Scientist: The target is a bacterial cytoplasmic protein: MSEAEGKEKLQMSMDPNNLYREDIFTDFKVGRIRQLTPVRVDGGPDKNRKLVFIGETQVRISTNDIIPVQCDIDARNLMEAIEKFPEAVHLQMDRMVKEAQELKRQSESRIIVPGK

The starting design is a 94-residue minibinder: SLEAVYEYLFYILRTVLGMSSSEADYYVNLLKELFKKYGDPSEAFKILREILKKYLEEMLASSDLSGEEKFKKRREFESNFSILKILYIIIKNN

The two are predicted to dock like this:
């Protein structure tokens, strides 16, 4: 109980130096781009921190299999994020497929590993 | 076989969602039961994802994590769950 009380105090402290305004953009076709705009505590733009762009979509890999994809988009503005969106999605999908392939390989080769 | 899927789900539940071993076992068994109940594995994953997403949000609401840390944790969960589904598809297509 005492640890929970200490954690509650810390949990209630918002960091005024880590504020973002969040905007979500969609074309109702390929997905969404989430833009995090760094702001100062007065709500004005914080030009010392970079914009953050996250692409969100769904990729069909078979008739019945749809994989949600979230990916960072290294862009300076929304237009650049839109332009880079397809590449960012493909790179993230490739990373996830490679990770799944490695997990399958590891599982198949761990037949003699105790405790797993 | 689906052992790799269940092992990876257990890993996600323990490391990303902070579950105890008994809680994690419960949700691994839930996925097994959902596969039996629904002929379409996509429905099983969809149901499990919604349940685990609720669990994650309750965990984050009671945590001392910052907003940025919570955001990263949500992304971590979604990425790992997508990898889980891909792993399933790879195994079933071989």
């Amino acid at each position: 109980m005492s640890e929970a009380e200490g954690k509650e105090k810390l949990q209630m402290s918002m960091d005024p130096n880590n504020l973002y305004r969040e905007d979500i953009f969609t074309d109702f076709k390929v997905g969404r781009i989430r833009q995090l705009t760094p702001v100062r505590v007065d709500g004005g733009p914080d030009k010392n921190r970079k914009l953050v762009f996250i692409g969100e979509t769904q990729v069909r890999i078979s008739t019945n299999d749809i994989i949600p994809v979230q990916c960072d988009i290294d862009a300076r503005n929304l237009m650049e994020a839109i332009e880079k969106f397809p590449e960012a999605v493909h790179l993230q999908m490739d990373r996830m497929v490679k990770e799944a392939q490695e997990l399958k390989r590891q599982s198949e080769s761990r037949i003699i590993v105790p405790g797993k | 076989s689906l052992e790799a899927v269940y092992e990876y789900l257990f890993y996600i539940l323990r490391t990303v969602l902070g579950m105890s071993s008994s809680e994690a076992d419960y949700y691994v068994n839930l996925l097994k039961e959902l596969f039996k109940k629904y002929g379409d594995p996509s429905e099983a994953f969809k149901i499990l994802r919604e349940i685990l997403k609720k669990y994650l949000e309750e965990m984050l609401a009671s945590s001392d994590l910052s907003g940025e840390e919570k955001f990263k944790k949500r992304r971590e969960f979604e990425s790992n769950f997508s990898i889980l589904k891909i792993l399933y598809i790879i195994i079933k297509n071989n």

Where does it sit?

Colleague: Binder helix 4 lies along a target helix bearing M96, A100 and K104, and beside strands bearing I54, I67 and D72. Every structure and binding outcome here is computed rather than measured.

Scientist: The first round changes the binder: E to Q at position 7, S to L at 63 and I to M at 86. Is that a stronger partner?

Colleague: No, a weaker one is predicted. M86 keeps target V97 and A100 but loses I67, M93 and M96. Branched isoleucine may fill this hydrophobic patch better, though the other substitutions could contribute.

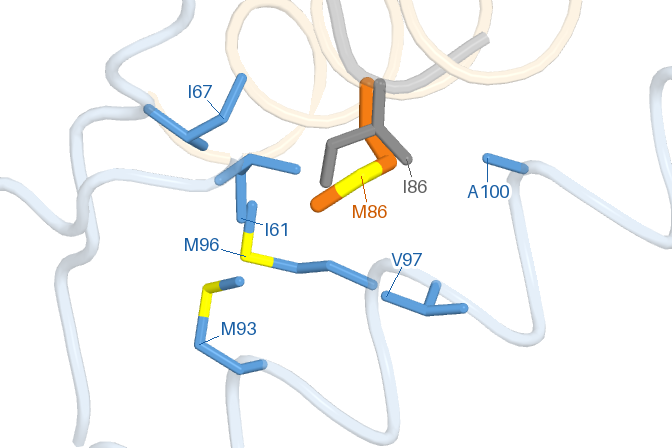
I to M at position 86 near target I67, M93 and M96, with the old side chain gray, the new orange and target residues blue. Dashes in these pictures mark polar contacts in a single prediction; the description keeps to bonds found in a majority of the models.

Scientist: Should E to N at position 78 go into affinity maturation?

Colleague: It's optional; predicted binding seems unaffected. This helix 4 residue goes from grazing target Q70 to hydrogen bonding with it, perhaps only replacing a bond to water. The parent sequence, our best so far, changes only upon improvement.

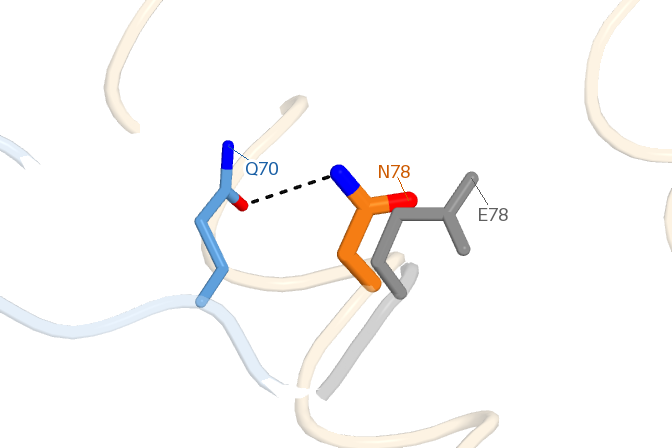
E to N at position 78, beside target Q70.

Scientist: Is R to F at position 75 worth synthesizing for tighter binding?

Colleague: Probably not; modelled binding looks unchanged. Helix 4 trades a salt bridge to target D72 for packing against Q70, C71 and D72, which may compensate.

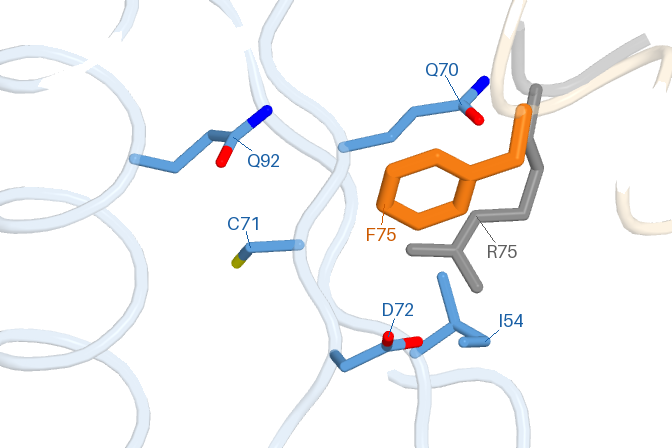
R to F at position 75, with target Q70, C71 and D72.

Scientist: I might order A to V at position 4, Y to K at 8 and I to F at 91. Better or worse?

Colleague: Worse; predicted binding drops. On helix 1, V4 reaches target L103 and S107, and K8 pairs with target E99. On helix 4, F91 retains target K104. These contacts don't explain the loss.

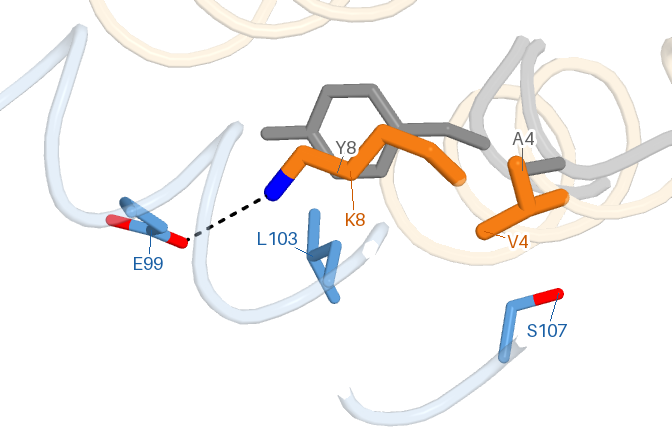
A to V at position 4 and Y to K at 8, near target E99, L103 and S107.

Scientist: Do E to A at position 78, I to V at 83 and I to R at 90 make a stronger partner?

Colleague: No, a weaker one, by prediction. R90 keeps target Q101 but loses A100 and K104, and binder L87 also leaves target A100. Arginine may be ill suited to nonpolar packing beside a lysine, but its effect isn't isolated.

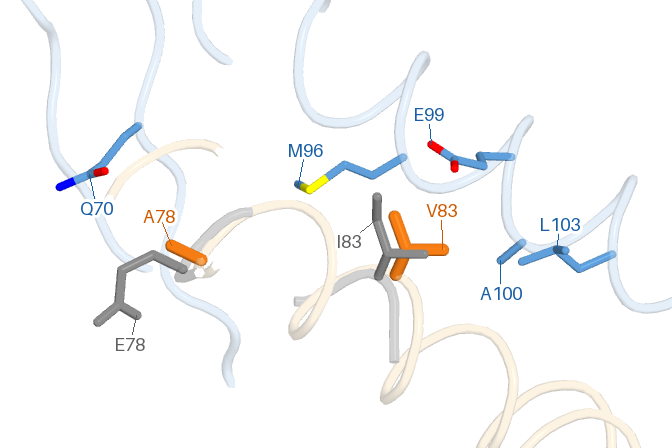
I to V at position 83 and E to A at 78, with target Q70, M96 and A100.

Scientist: Does R to M at position 75 belong in affinity maturation?

Colleague: It's optional; computed binding holds steady. Methionine gives up the salt bridge to target D72 and lies against I54, Q70 and C71, again suggesting that packing can replace charge here.

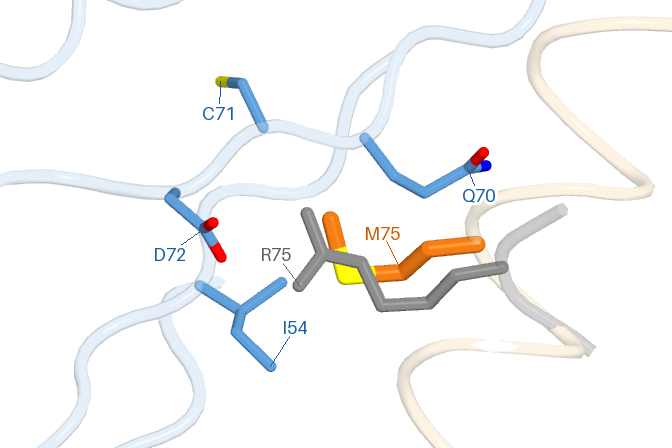
R to M at position 75, among target I54, Q70, C71 and D72.

Scientist: Is I to V at position 83 worth making alone?

Colleague: Probably not; expected binding is unchanged. The smaller valine still touches target M96, E99 and A100. That points to the other substitutions, or their combination, for the fifth round's loss.

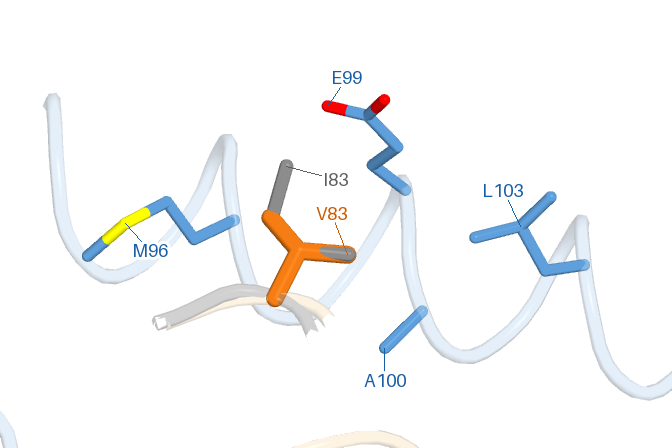
I to V at position 83, facing target M96, E99 and A100.

Scientist: What if I order S to Q at position 42, D to S at 64 and F to I at 71?

Colleague: Predicted binding improves, and this becomes the parent sequence. Position 71, early in helix 4, moves from target I54 to Y20 and L36, where a compact hydrophobic group may fit well. Binder G67 and S79 gain hydrogen bonds to target N18 and Q92, respectively. Meanwhile Q42 on helix 3 loses the bond to target N64's backbone, and loop residue S64 leaves target Q11. No substitution earns the credit alone.

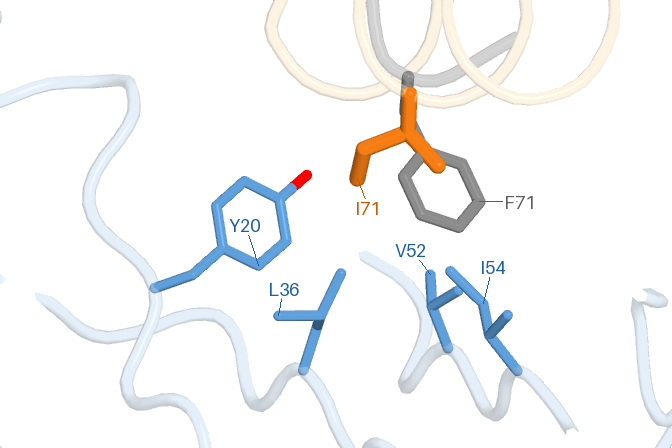
F to I at position 71 near target Y20, L36 and I54, with the old binder laid onto the new pose.

Scientist: Does the target get a stronger partner from E to R at position 3, S to K at 62 and S to R at 79?

Colleague: No, it's modelled as weaker. R79 exchanges hydrogen bonds to target Q92 and R95 for M96 packing and an E99 salt bridge. R3 on helix 1 approaches target R110, and binder G67 loses its bond. Charge repulsion or bulk at 79 could be responsible.

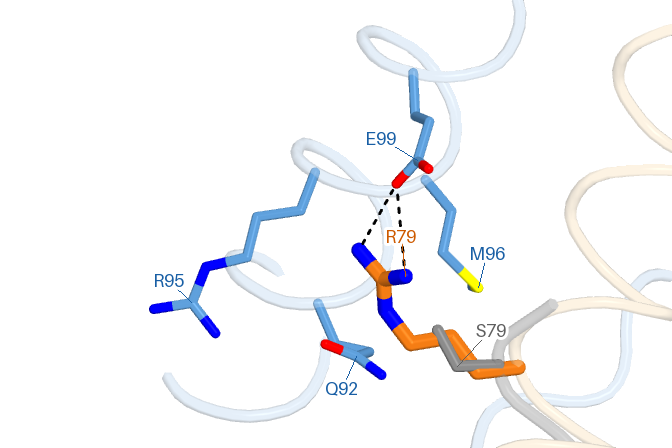
S to R at position 79, with target Q92, R95, M96 and E99.

Scientist: Should S to K at position 62 go forward by itself?

Colleague: It's optional; predicted affinity is about the same. This helix 3 residue loses only a glancing contact with target Q11, though binder E7's salt bridge to target R110 also goes. Positions 3 and 79 become likelier causes of the previous loss.

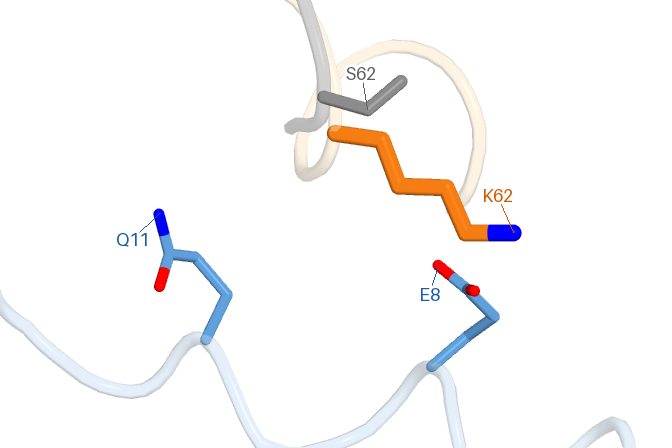
S to K at position 62, near target E8 and Q11.

Scientist: Is I to W at position 71, with R to V at 75 and S to Y at 82, worth synthesizing?

Colleague: No, it's predicted to bind far worse, and the binder shifts. W71 loses target Y20 and L36, V75 merely brushes target Q70, and Y82 loses serine's hydrogen bond to target P68's backbone. The large rings may not fit, while valine probably lacks arginine's reach.

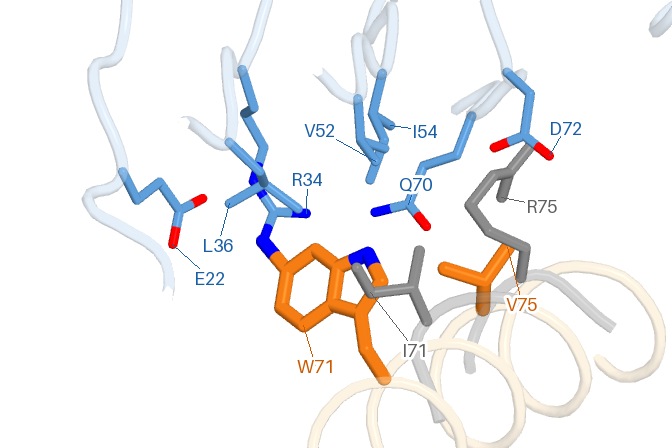
I to W at position 71 and R to V at 75, with target L36, I54, Q70 and D72.

Scientist: I'm considering K to Q at position 85. Better or worse?

Colleague: Better; computed binding improves, and Q85 joins the parent sequence. Both residues rest against target I67 from helix 4, while binder R49 gains contact with target P68. Removing a charge beside a hydrophobic residue may help. The R49 contact alone is a doubtful explanation, since it also appears in the second round without benefit.

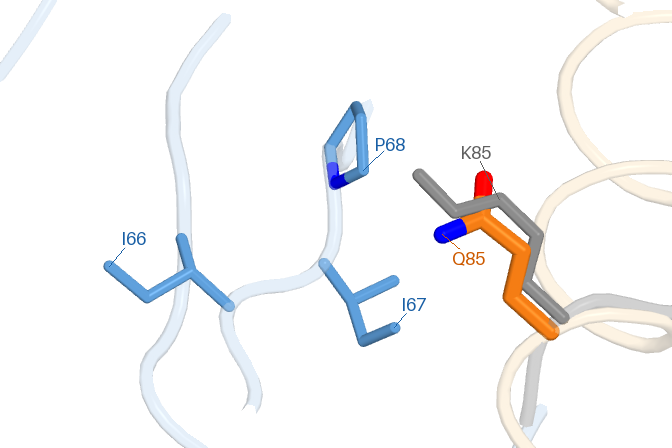
K to Q at position 85, beside target I66, I67 and P68.

Scientist: Would Y to N at position 8, I to E at 71 and R to T at 75 give a stronger partner?

Colleague: No, a weaker one is expected. E71 gains a salt bridge to target R34 but loses Y20 and V52. T75 holds only target Q70, while N8 keeps target L103. New charge pairing apparently fails to repay the lost packing.

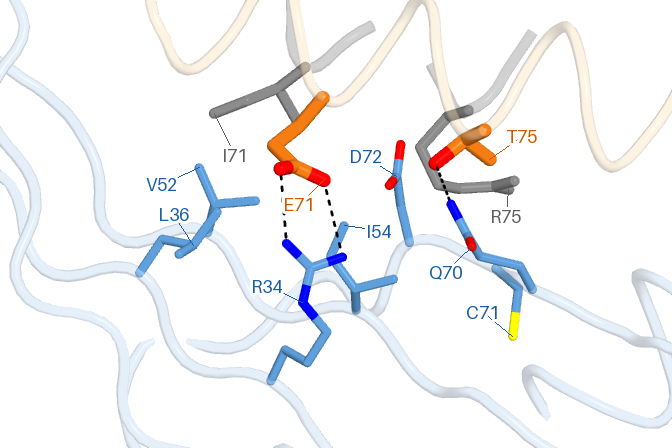
R to T at position 75 and I to E at 71, near target R34, L36 and Q70.

Scientist: Should maturation include E to D at position 7, L to F at 87 and I to M at 90?

Colleague: They're optional; modelled binding seems unaffected. D7 keeps the salt bridge to target R110. F87 loses target A100 and M90 loses target K104, yet both still lie against that helix, which seems to tolerate these hydrophobic replacements.

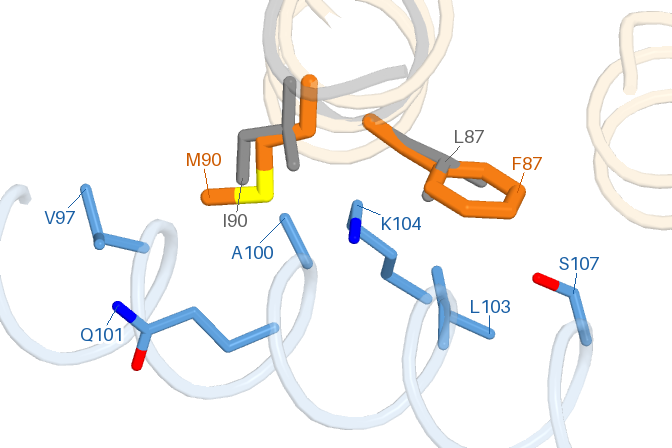
I to M at position 90 and L to F at 87, along target A100, Q101, L103 and K104.

Scientist: Is Q to S at position 42, plus S to N at 79 and Q to M at 85, worth making?

Colleague: No, predicted binding is worse. S42 drops the hydrogen bond that Q42 now makes to target D65, while M85 adds target P68. N79 bonds to target Q70's backbone, and binder R75 loses its own bond there and its contact with target I54. Asparagine may be displacing arginine.

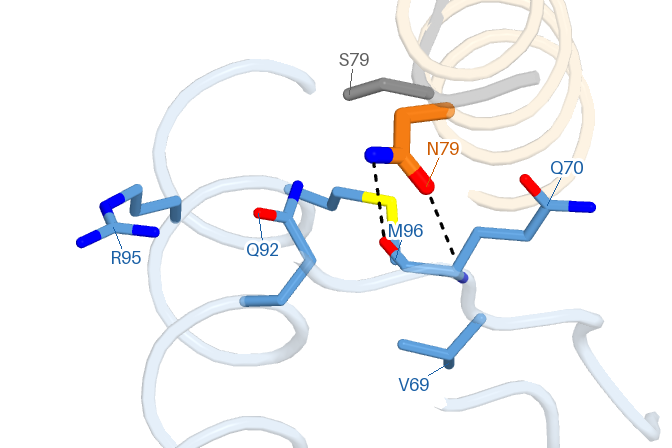
S to N at position 79, with target Q70, Q92 and M96.

Scientist: If I order Y to Q at position 8, is it better or worse?

Colleague: Neither; it's computed to bind about equally. Glutamine still touches target L103, so the aromatic ring appears dispensable.

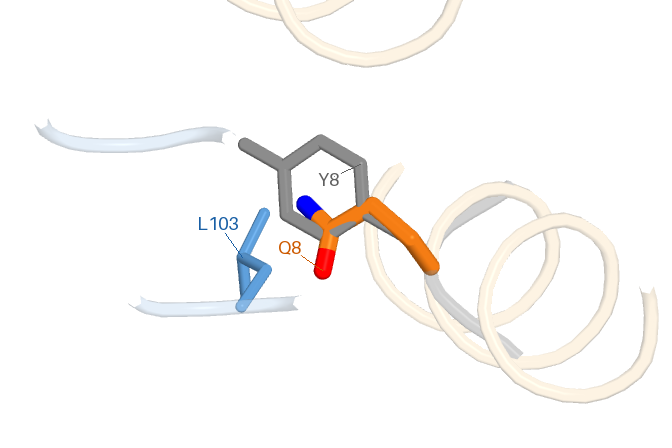
Y to Q at position 8, beside target L103.

Scientist: Do E to Q at position 78, S to N at 79 and Q to M at 85 strengthen the pairing?

Colleague: No, they're predicted to weaken it. Q78 stays against target Q70, but N79 again takes the backbone bond there, and binder R75 loses the same contacts. With binder Q42 retained, suspicion falls on N79 and M85, which these rounds don't separate.

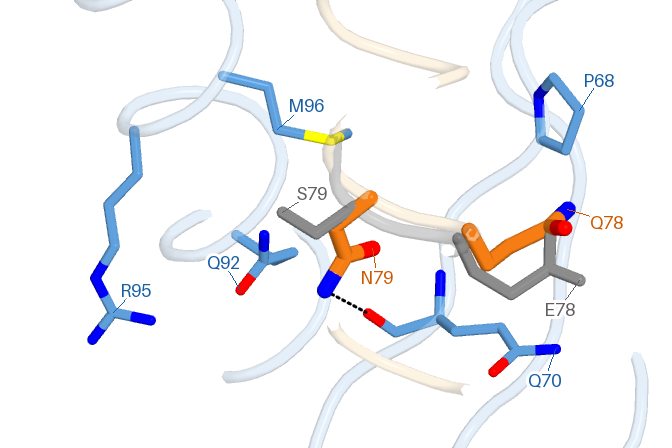
S to N at position 79 and E to Q at 78, near target Q70, Q92 and M96.

Scientist: Should I to F at position 71, R to M at 75 and S to R at 79 enter maturation?

Colleague: No; they seem to undermine modelled binding. F71 trades target Y20 and V52 for I54, R79 loses the bond to target Q92, and binder G67 releases target N18. M75 loses its polar contacts but is tolerated alone in the starting design, so the other two are likelier causes.

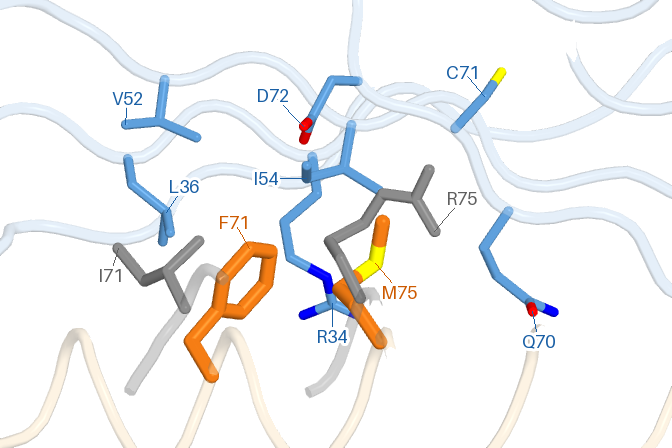
R to M at position 75 and I to F at 71, among target L36, V52, I54 and Q70.

Scientist: Is E to D at position 68 worth synthesizing?

Colleague: Probably not; predicted binding looks unchanged. Near the start of helix 4, glutamate skims target Y20, R49 and K50, whereas aspartate hydrogen bonds to Y20. The cost of shedding water may cancel that gain.

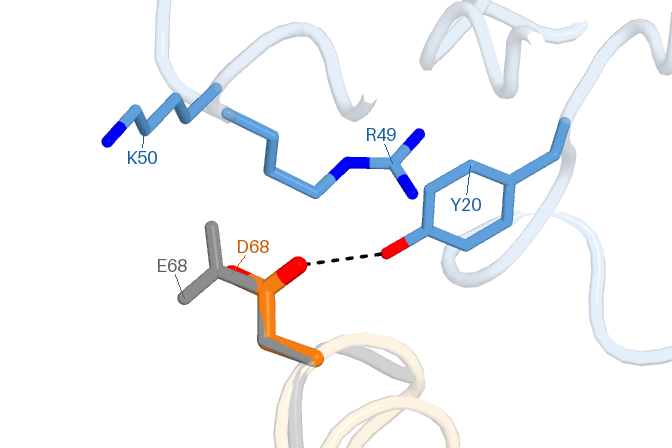
E to D at position 68, with target Y20, R49 and K50.

Scientist: Which design comes out best overall?

Colleague: The one carrying Q42, S64, I71 and Q85. It's predicted to bind far better than the start, with a confidently modelled interface: SLEAVYEYLFYILRTVLGMSSSEADYYVNLLKELFKKYGDPQEAFKILREILKKYLEEMLASSSLSGEEKIKKRREFESNFSILQILYIIIKNN

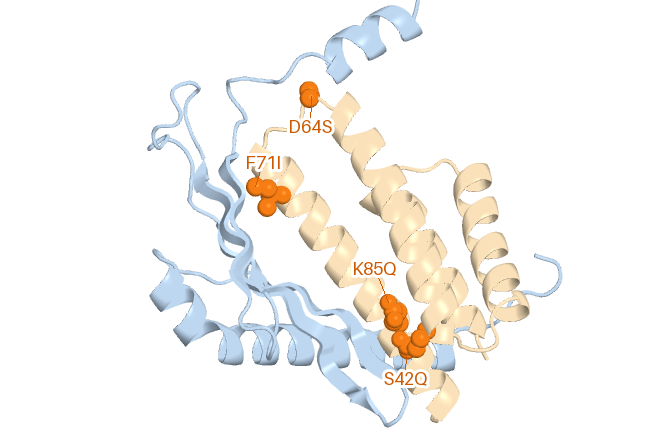
The final complex, with the target pale blue, the binder pale orange and side chains that differ from the start as orange spheres.

Scientist: So what does this target want from a binder?

Colleague: The predictions favor a hydrophobic face on helix 4. Binder I83, I86, L87 and I90 cover the target helix around A100, with I86 and I89 reaching target I67. Valine at 83 is tolerated, as are phenylalanine at 87 and methionine at 90 together.

Along the target's strands, they favor isoleucine at binder position 71, a side chain at 75 large enough to pack across the surface, and neutral glutamine at 85. Small serines at 79 and 82 supply hydrogen bonds to target Q92 and the P68 backbone, while binder Q42 bonds to target D65.

They disfavor designs with aromatic or acidic residues at 71, short ones at 75, larger ones at 79 or 82, methionine at 85 or 86, or arginine at 90, although all those warnings come from combined substitutions. An extra hydrogen bond or salt bridge is no assurance of better predicted binding, especially when existing packing is lost.